Researcher: A histidine sits on a helix of this target, among glutamates and isoleucines and beside a strand. The protein is a DUF1059 domain-containing protein from Imtechella halotolerans, and the binder is a nanobody.

The target sequence is MGETKKPNIMGKMLLCRDLGFDCDGIIHAKTENEIIRIASEHAAEIHEVEELTSTMIAKIKSAIREEG

The starting nanobody is DVQLVESGGGLVNPGGSLRLSCAASGRTDSIKSMGWFRQAPGKEREFVVAITWAGGTMDAVSLEGRFTISRDNAKNTVYLQINSLRPEDTAVYYCASRRRNYSGSLTSPSTYDYWGQGTLVTVSS

Numbering runs sequentially along each chain, without an antibody scheme. How do they meet?

Modeller: None of these binders has been made or tested; structures and binding effects alike are predictions. That histidine is target H42. The binder's CDR3 lies against its helix, with S105 hydrogen-bonding to H42 and E45, and L106 touching I38. CDR2 and the adjoining framework pair backbone to backbone with target D24, I26 and H28. Binder K32 and R98 form salt bridges with target E41.

Researcher: Is binding worse or better with A54E in the binder?

Modeller: Neither; predicted binding is about the same. This CDR2 alanine rests against target E34. Glutamate keeps that contact and adds a salt bridge to target R37, but brings like charges together at E34, so the effects may cancel. The starting design remains the running best.

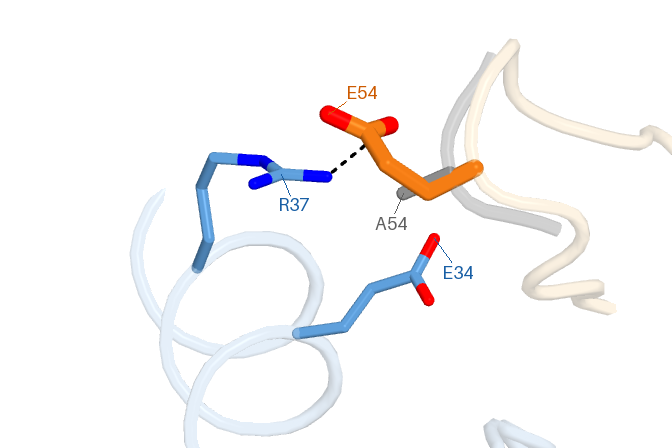
A54E beside target E34 and R37, with the old side chain gray, the new one orange and target residues blue. Throughout, dashed lines are the polar contacts of just the one model drawn; the text follows the consensus of the predictions, so the two can differ.

Researcher: Could R98T/S108T give the binder a tighter hold?

Modeller: Yes, a tighter predicted hold, making this mutant the running best. In CDR3, position 98 gives up its salt bridge to target E41, and 108 trades a hydrogen bond to target E45 for simple contact. Meanwhile binder Y102 and the G56 backbone gain hydrogen bonds to target E34. The loops may settle more favourably, though neither mutation can be credited alone.

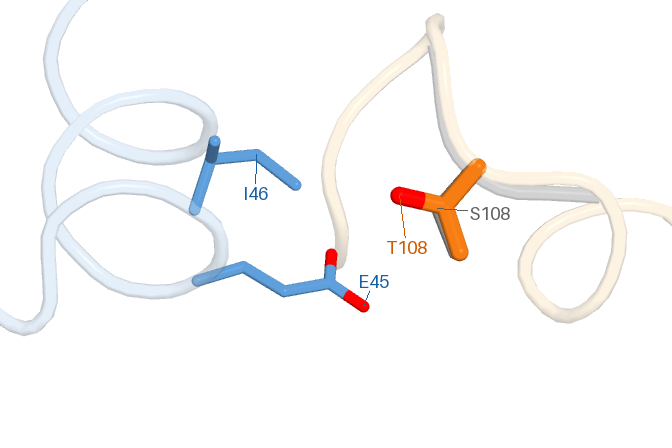
S108T with target E45 and I46.

Researcher: Suppose we introduce T52G/A54H. What happens to binding?

Modeller: Predicted binding decreases sharply. In CDR2, T52 hydrogen-bonds to target E34 and touches I38, a good use of threonine's hydroxyl and methyl. Glycine does neither, while H54 leans more closely on E34 than alanine did. Losing the threonine is a plausible cause, but isn't isolated.

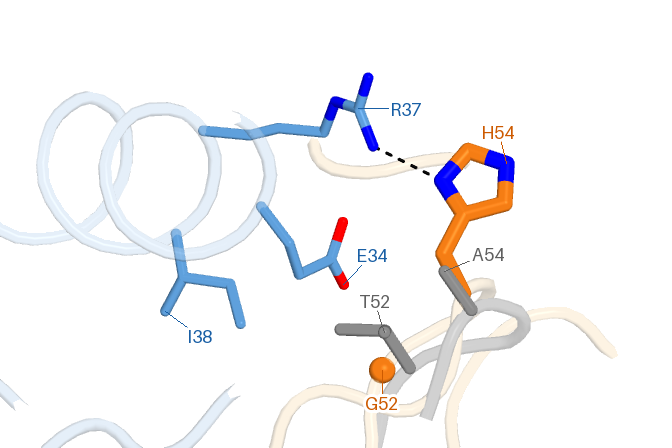
T52G/A54H with target E34, R37 and I38.

Researcher: Hypothetically, would T52F/T57I/Y102Q make the binder worse or better?

Modeller: Much worse in the prediction, and the pose shifts. F52 still meets target I38 but cannot hydrogen-bond to E34. I57 keeps its backbone bond to target H28 and adds contacts with N8 and M10. Binder Y102 bonded to E34 and lay across R37 and I38, whereas glutamine touches E45 instead. Losing the bonds to E34 may outweigh the additions.

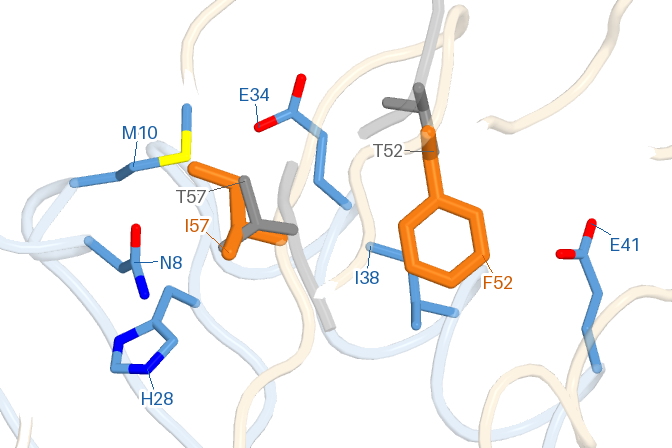
T57I and T52F with target N8, M10, H28, E34, I38 and E41.

Researcher: Does G56P/M58Y favour or disfavour binding?

Modeller: It strongly disfavours predicted binding, and no reliable arrangement of the complex emerges. In CDR2, G56 bonded to target E34 through its backbone, and M58 nestled against target I27 and H42. Proline lacks a backbone NH and tyrosine is bulky and stiff, so either could be responsible.

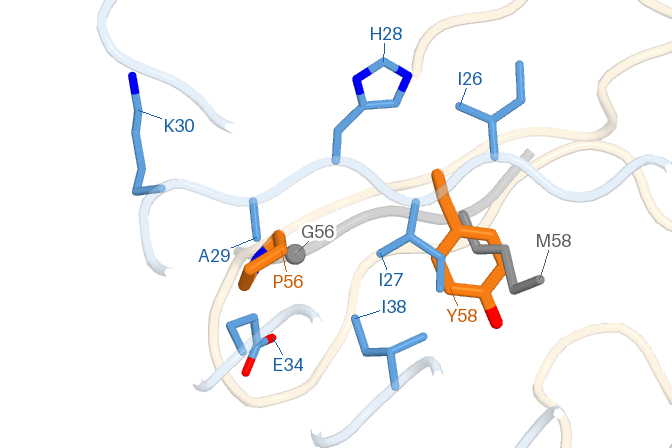
M58Y and G56P laid onto the earlier design's pose, with target I26, I27, H28, A29, K30, E34 and I38.

Researcher: Does binding get worse or better with T107Q?

Modeller: Worse, as modelled. This CDR3 residue touches target H42 as either threonine or glutamine, so the contacts don't explain the drop.

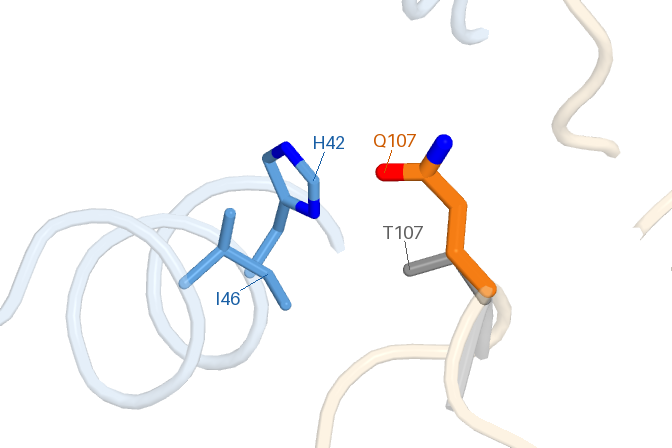
T107Q with target H42 and I46.

Researcher: Could L106I tighten the hold?

Modeller: No, the predicted hold stays similar. Leucine in CDR3 sits against target I38, which isoleucine only grazes, while binder M58 picks up target G25. A hydrophobic side chain of the same size seems tolerated. The running best keeps leucine.

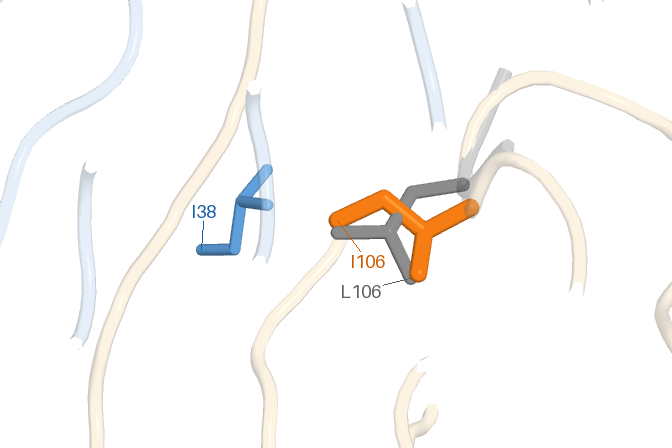
L106I with target I38.

Researcher: What happens if we introduce A54R/M58T/Y102H?

Modeller: Predicted binding falls steeply, and the binder's placement becomes uncertain. A54 hardly reached target E34, but M58 covered target I27 and H42, and Y102 spanned E34, R37 and I38. Shortening both of those side chains could strip away much of the fit, although arginine may contribute too.

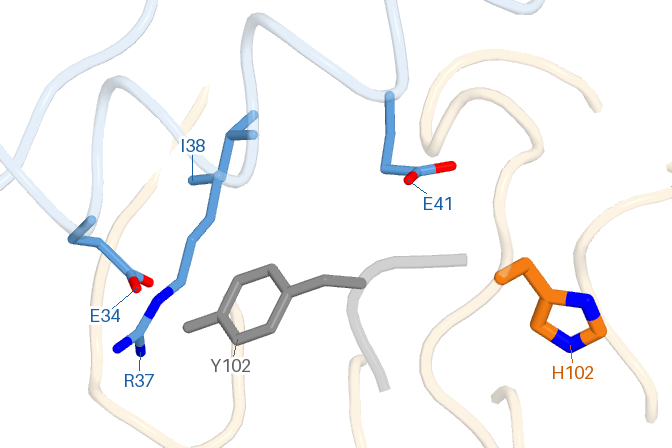
Y102H laid onto the earlier design's pose, with target E34, R37, I38 and E41.

Researcher: Would A54N/T57Y make it a worse binder or a better one?

Modeller: Neither, by the prediction. N54 adds a hydrogen bond to target E34. Y57 retains the backbone bond to target H28, adds another hydrogen bond there and touches P7. The extra contacts bring no clear benefit, perhaps because exposed polar groups bond just as well to water. The running best stands.

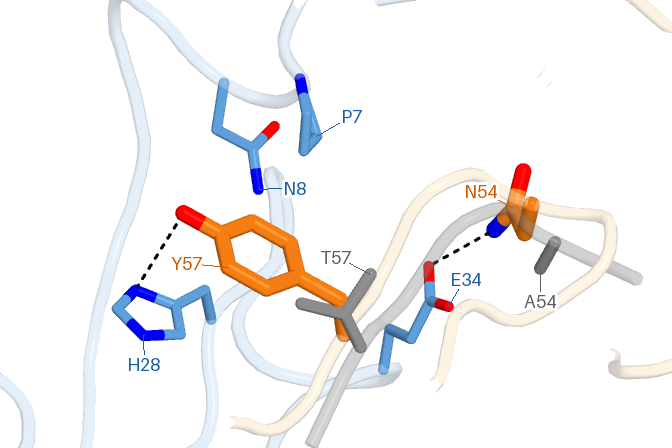
T57Y and A54N with target P7, N8, H28 and E34.

Researcher: Is S105N favourable or unfavourable for binding?

Modeller: Highly unfavourable, as computed. This CDR3 serine fits against target H42, E45 and I46, hydrogen-bonding to the first two. Asparagine keeps the H42 bond but loses the backbone bond to E45 and the I46 contact, and binder T107 comes away from H42. The space probably suits only a small polar group.

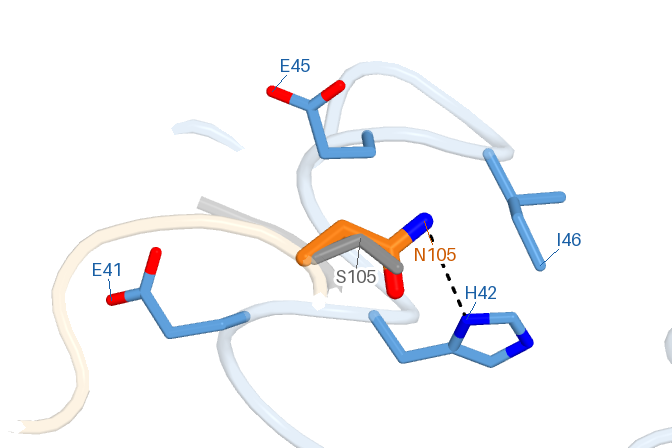
S105N with target E41, H42, E45 and I46.

Researcher: Is binding worse or better with G104N?

Modeller: It is predicted to be far worse. The CDR3 glycine's backbone hydrogen-bonds to target E41. Asparagine loses that bond and merely brushes E41 and E45, while binder S105 no longer fits closely against target H42. Glycine likely permits a turn or close approach that a side chain hinders.

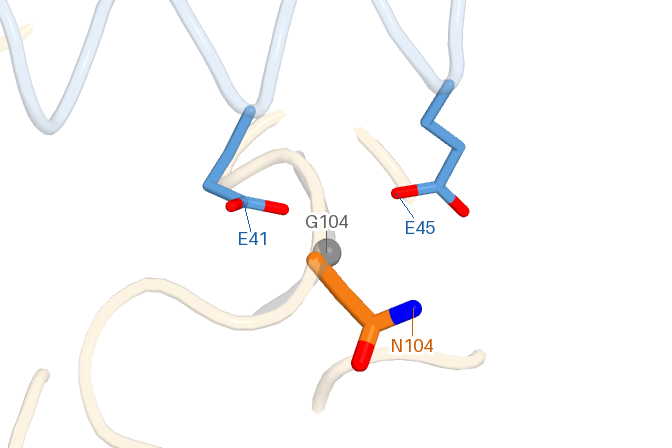
G104N with target E41 and E45.

Researcher: Might L106F give a tighter hold?

Modeller: No, a much looser predicted hold. Phenylalanine fails to keep leucine's contact with target I38, and binder S105 and T107 both lose their close fit to target H42. Since isoleucine was tolerated, the ring is probably too large and displaces the loop.

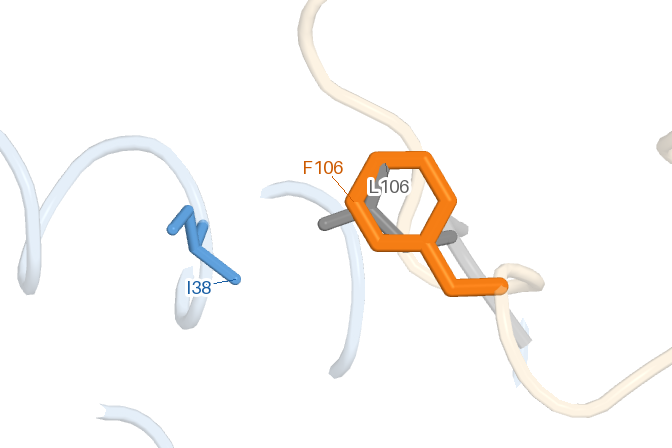
L106F with target I38.

Researcher: Say we introduce A54P/M58L. What does binding do?

Modeller: It decreases greatly in the model. P54 touches target E34, and L58 meets G25 and I38 in place of methionine's I27 and H42. Binder G56 loses its bond to E34, and Y102 and S105 lose some contact with the helix. Proline may distort CDR2, or branched leucine may lack methionine's reach.

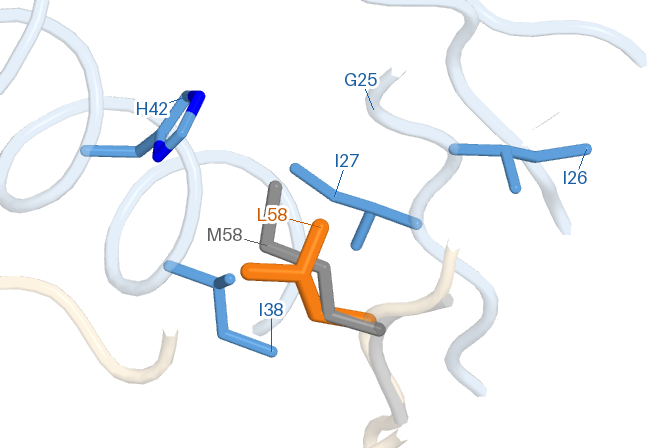
M58L with target G25, I26, I27, I38 and H42.

Researcher: Hypothetically, would T107F make binding worse or better?

Modeller: Much worse, as predicted. The ring keeps threonine's contact with target H42 and reaches G25, but binder Y102 slides off target E34 and I38 toward E41, and binder A60 leaves target D24. With glutamine also unfavourable, this position seems to prefer a compact side chain.

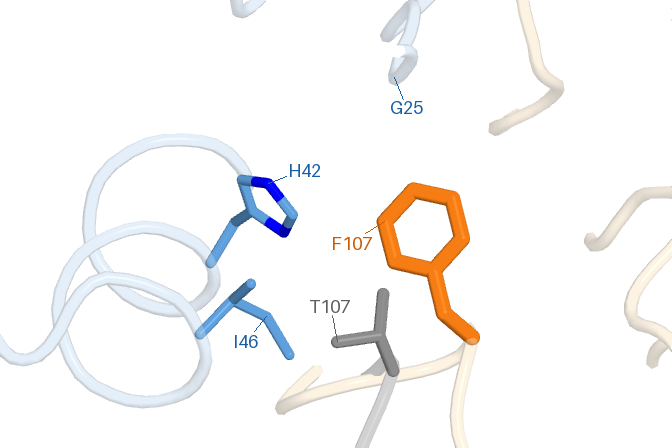
T107F with target G25, H42 and I46.

Researcher: Does D59G favour or disfavour binding?

Modeller: It favours predicted binding, and this mutant becomes the running best. The CDR2 backbone bond to target I26 survives, since it needs no side chain. Framework E64 of the binder now touches I26 and hydrogen-bonds to target H28, and binder M58 adds target I38, though A60 loses target D24. Removing aspartate may clear both room and nearby negative charge for E64.

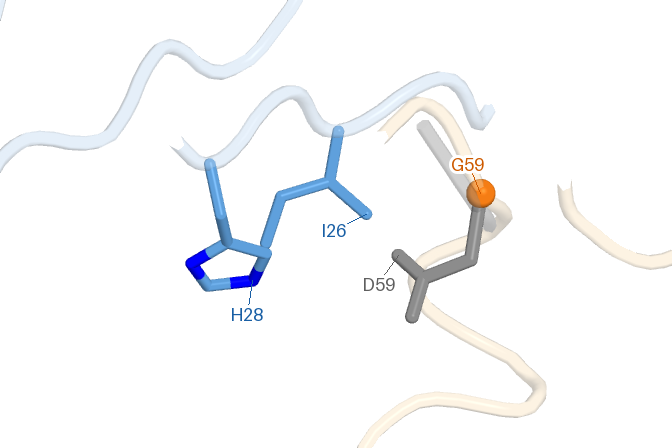
D59G with target I26 and H28.

Researcher: Is binding worse or better with A54E/T108S/S110R?

Modeller: Better in the prediction, so all three mutations enter the running best. Restoring S108 recovers its hydrogen bond to target E45. Also in CDR3, S110 scarcely reached E45, whereas the long, positive arginine forms a salt bridge with it. E54 sits near the like charge of target E34. A54E alone was neutral earlier, which points toward the E45 contacts without proving it.

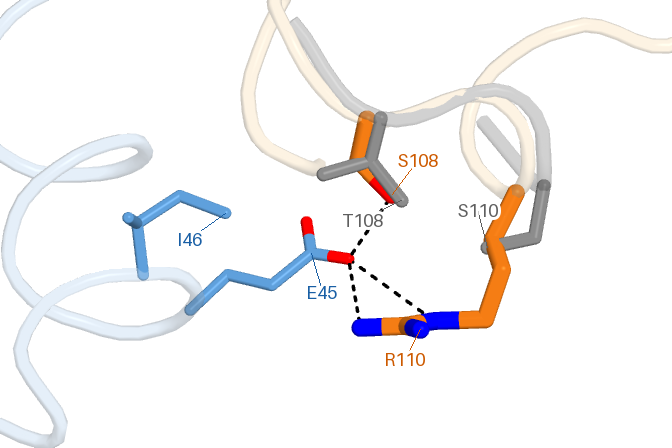
T108S and S110R with target E45 and I46.

Researcher: Could M58K/G104H tighten the binder's hold?

Modeller: No, the expected hold is far looser, with no dependable binding geometry. Lysine puts a charge where methionine lay against target I27, I38 and H42, a largely hydrophobic patch. Histidine replaces the glycine that bonded to target E41, where asparagine already fared badly. Either could do the damage.

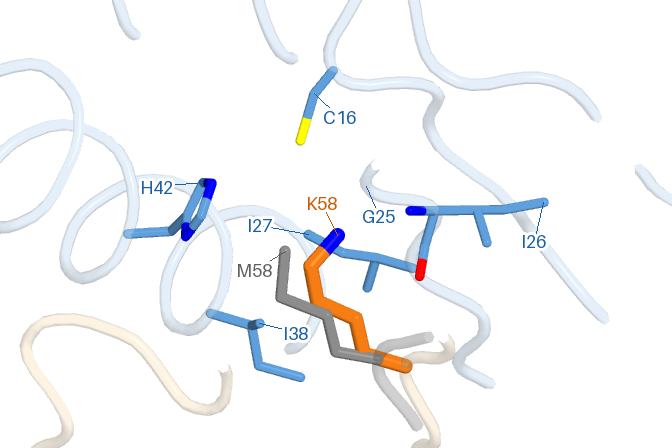
M58K laid onto the earlier design's pose, with target C16, G25, I26, I27, I38 and H42.

Researcher: Which design is best overall?

Modeller: The one carrying A54E/D59G/R98T/S110R, with position 108 back to serine. It is predicted to bind far better than the start, through a confidently modelled interface.

Its sequence is DVQLVESGGGLVNPGGSLRLSCAASGRTDSIKSMGWFRQAPGKEREFVVAITWEGGTMGAVSLEGRFTISRDNAKNTVYLQINSLRPEDTAVYYCASTRRNYSGSLTSPRTYDYWGQGTLVTVSS

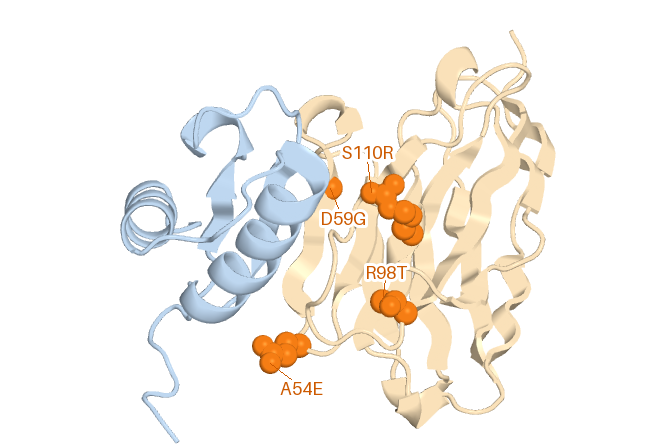
The whole final complex, with the target pale blue, the binder pale orange and side chains that differ from the start as orange spheres.

Researcher: What does this target want from a binder?

Modeller: The predictions favour backbone pairing along its strand, from binder T57, G59 and V61 to target H28, I26 and D24, supported by binder S62 and E64. Glycine suits position 59 better than aspartate.

Against the helix, they favour a compact CDR3: glycine at 104 for target E41, serine at 105 and threonine at 107 around H42, and leucine or isoleucine at 106 by I38. Binder S108 and R110 offer a hydroxyl and a positive charge to target E45. Flexible, hydrophobic M58 bridges strand and helix, while T52, G56 and Y102 hydrogen-bond to target E34. The case for keeping those four rests on combined mutations, so it is less certain.

Positions 54 and 57 tolerate some variety, and the R98 salt bridge appears dispensable. The predictions argue against added bulk at binder positions 104 to 107, and against changes that sacrifice the hydrogen bonds to target E34 or methionine's fit beside H42.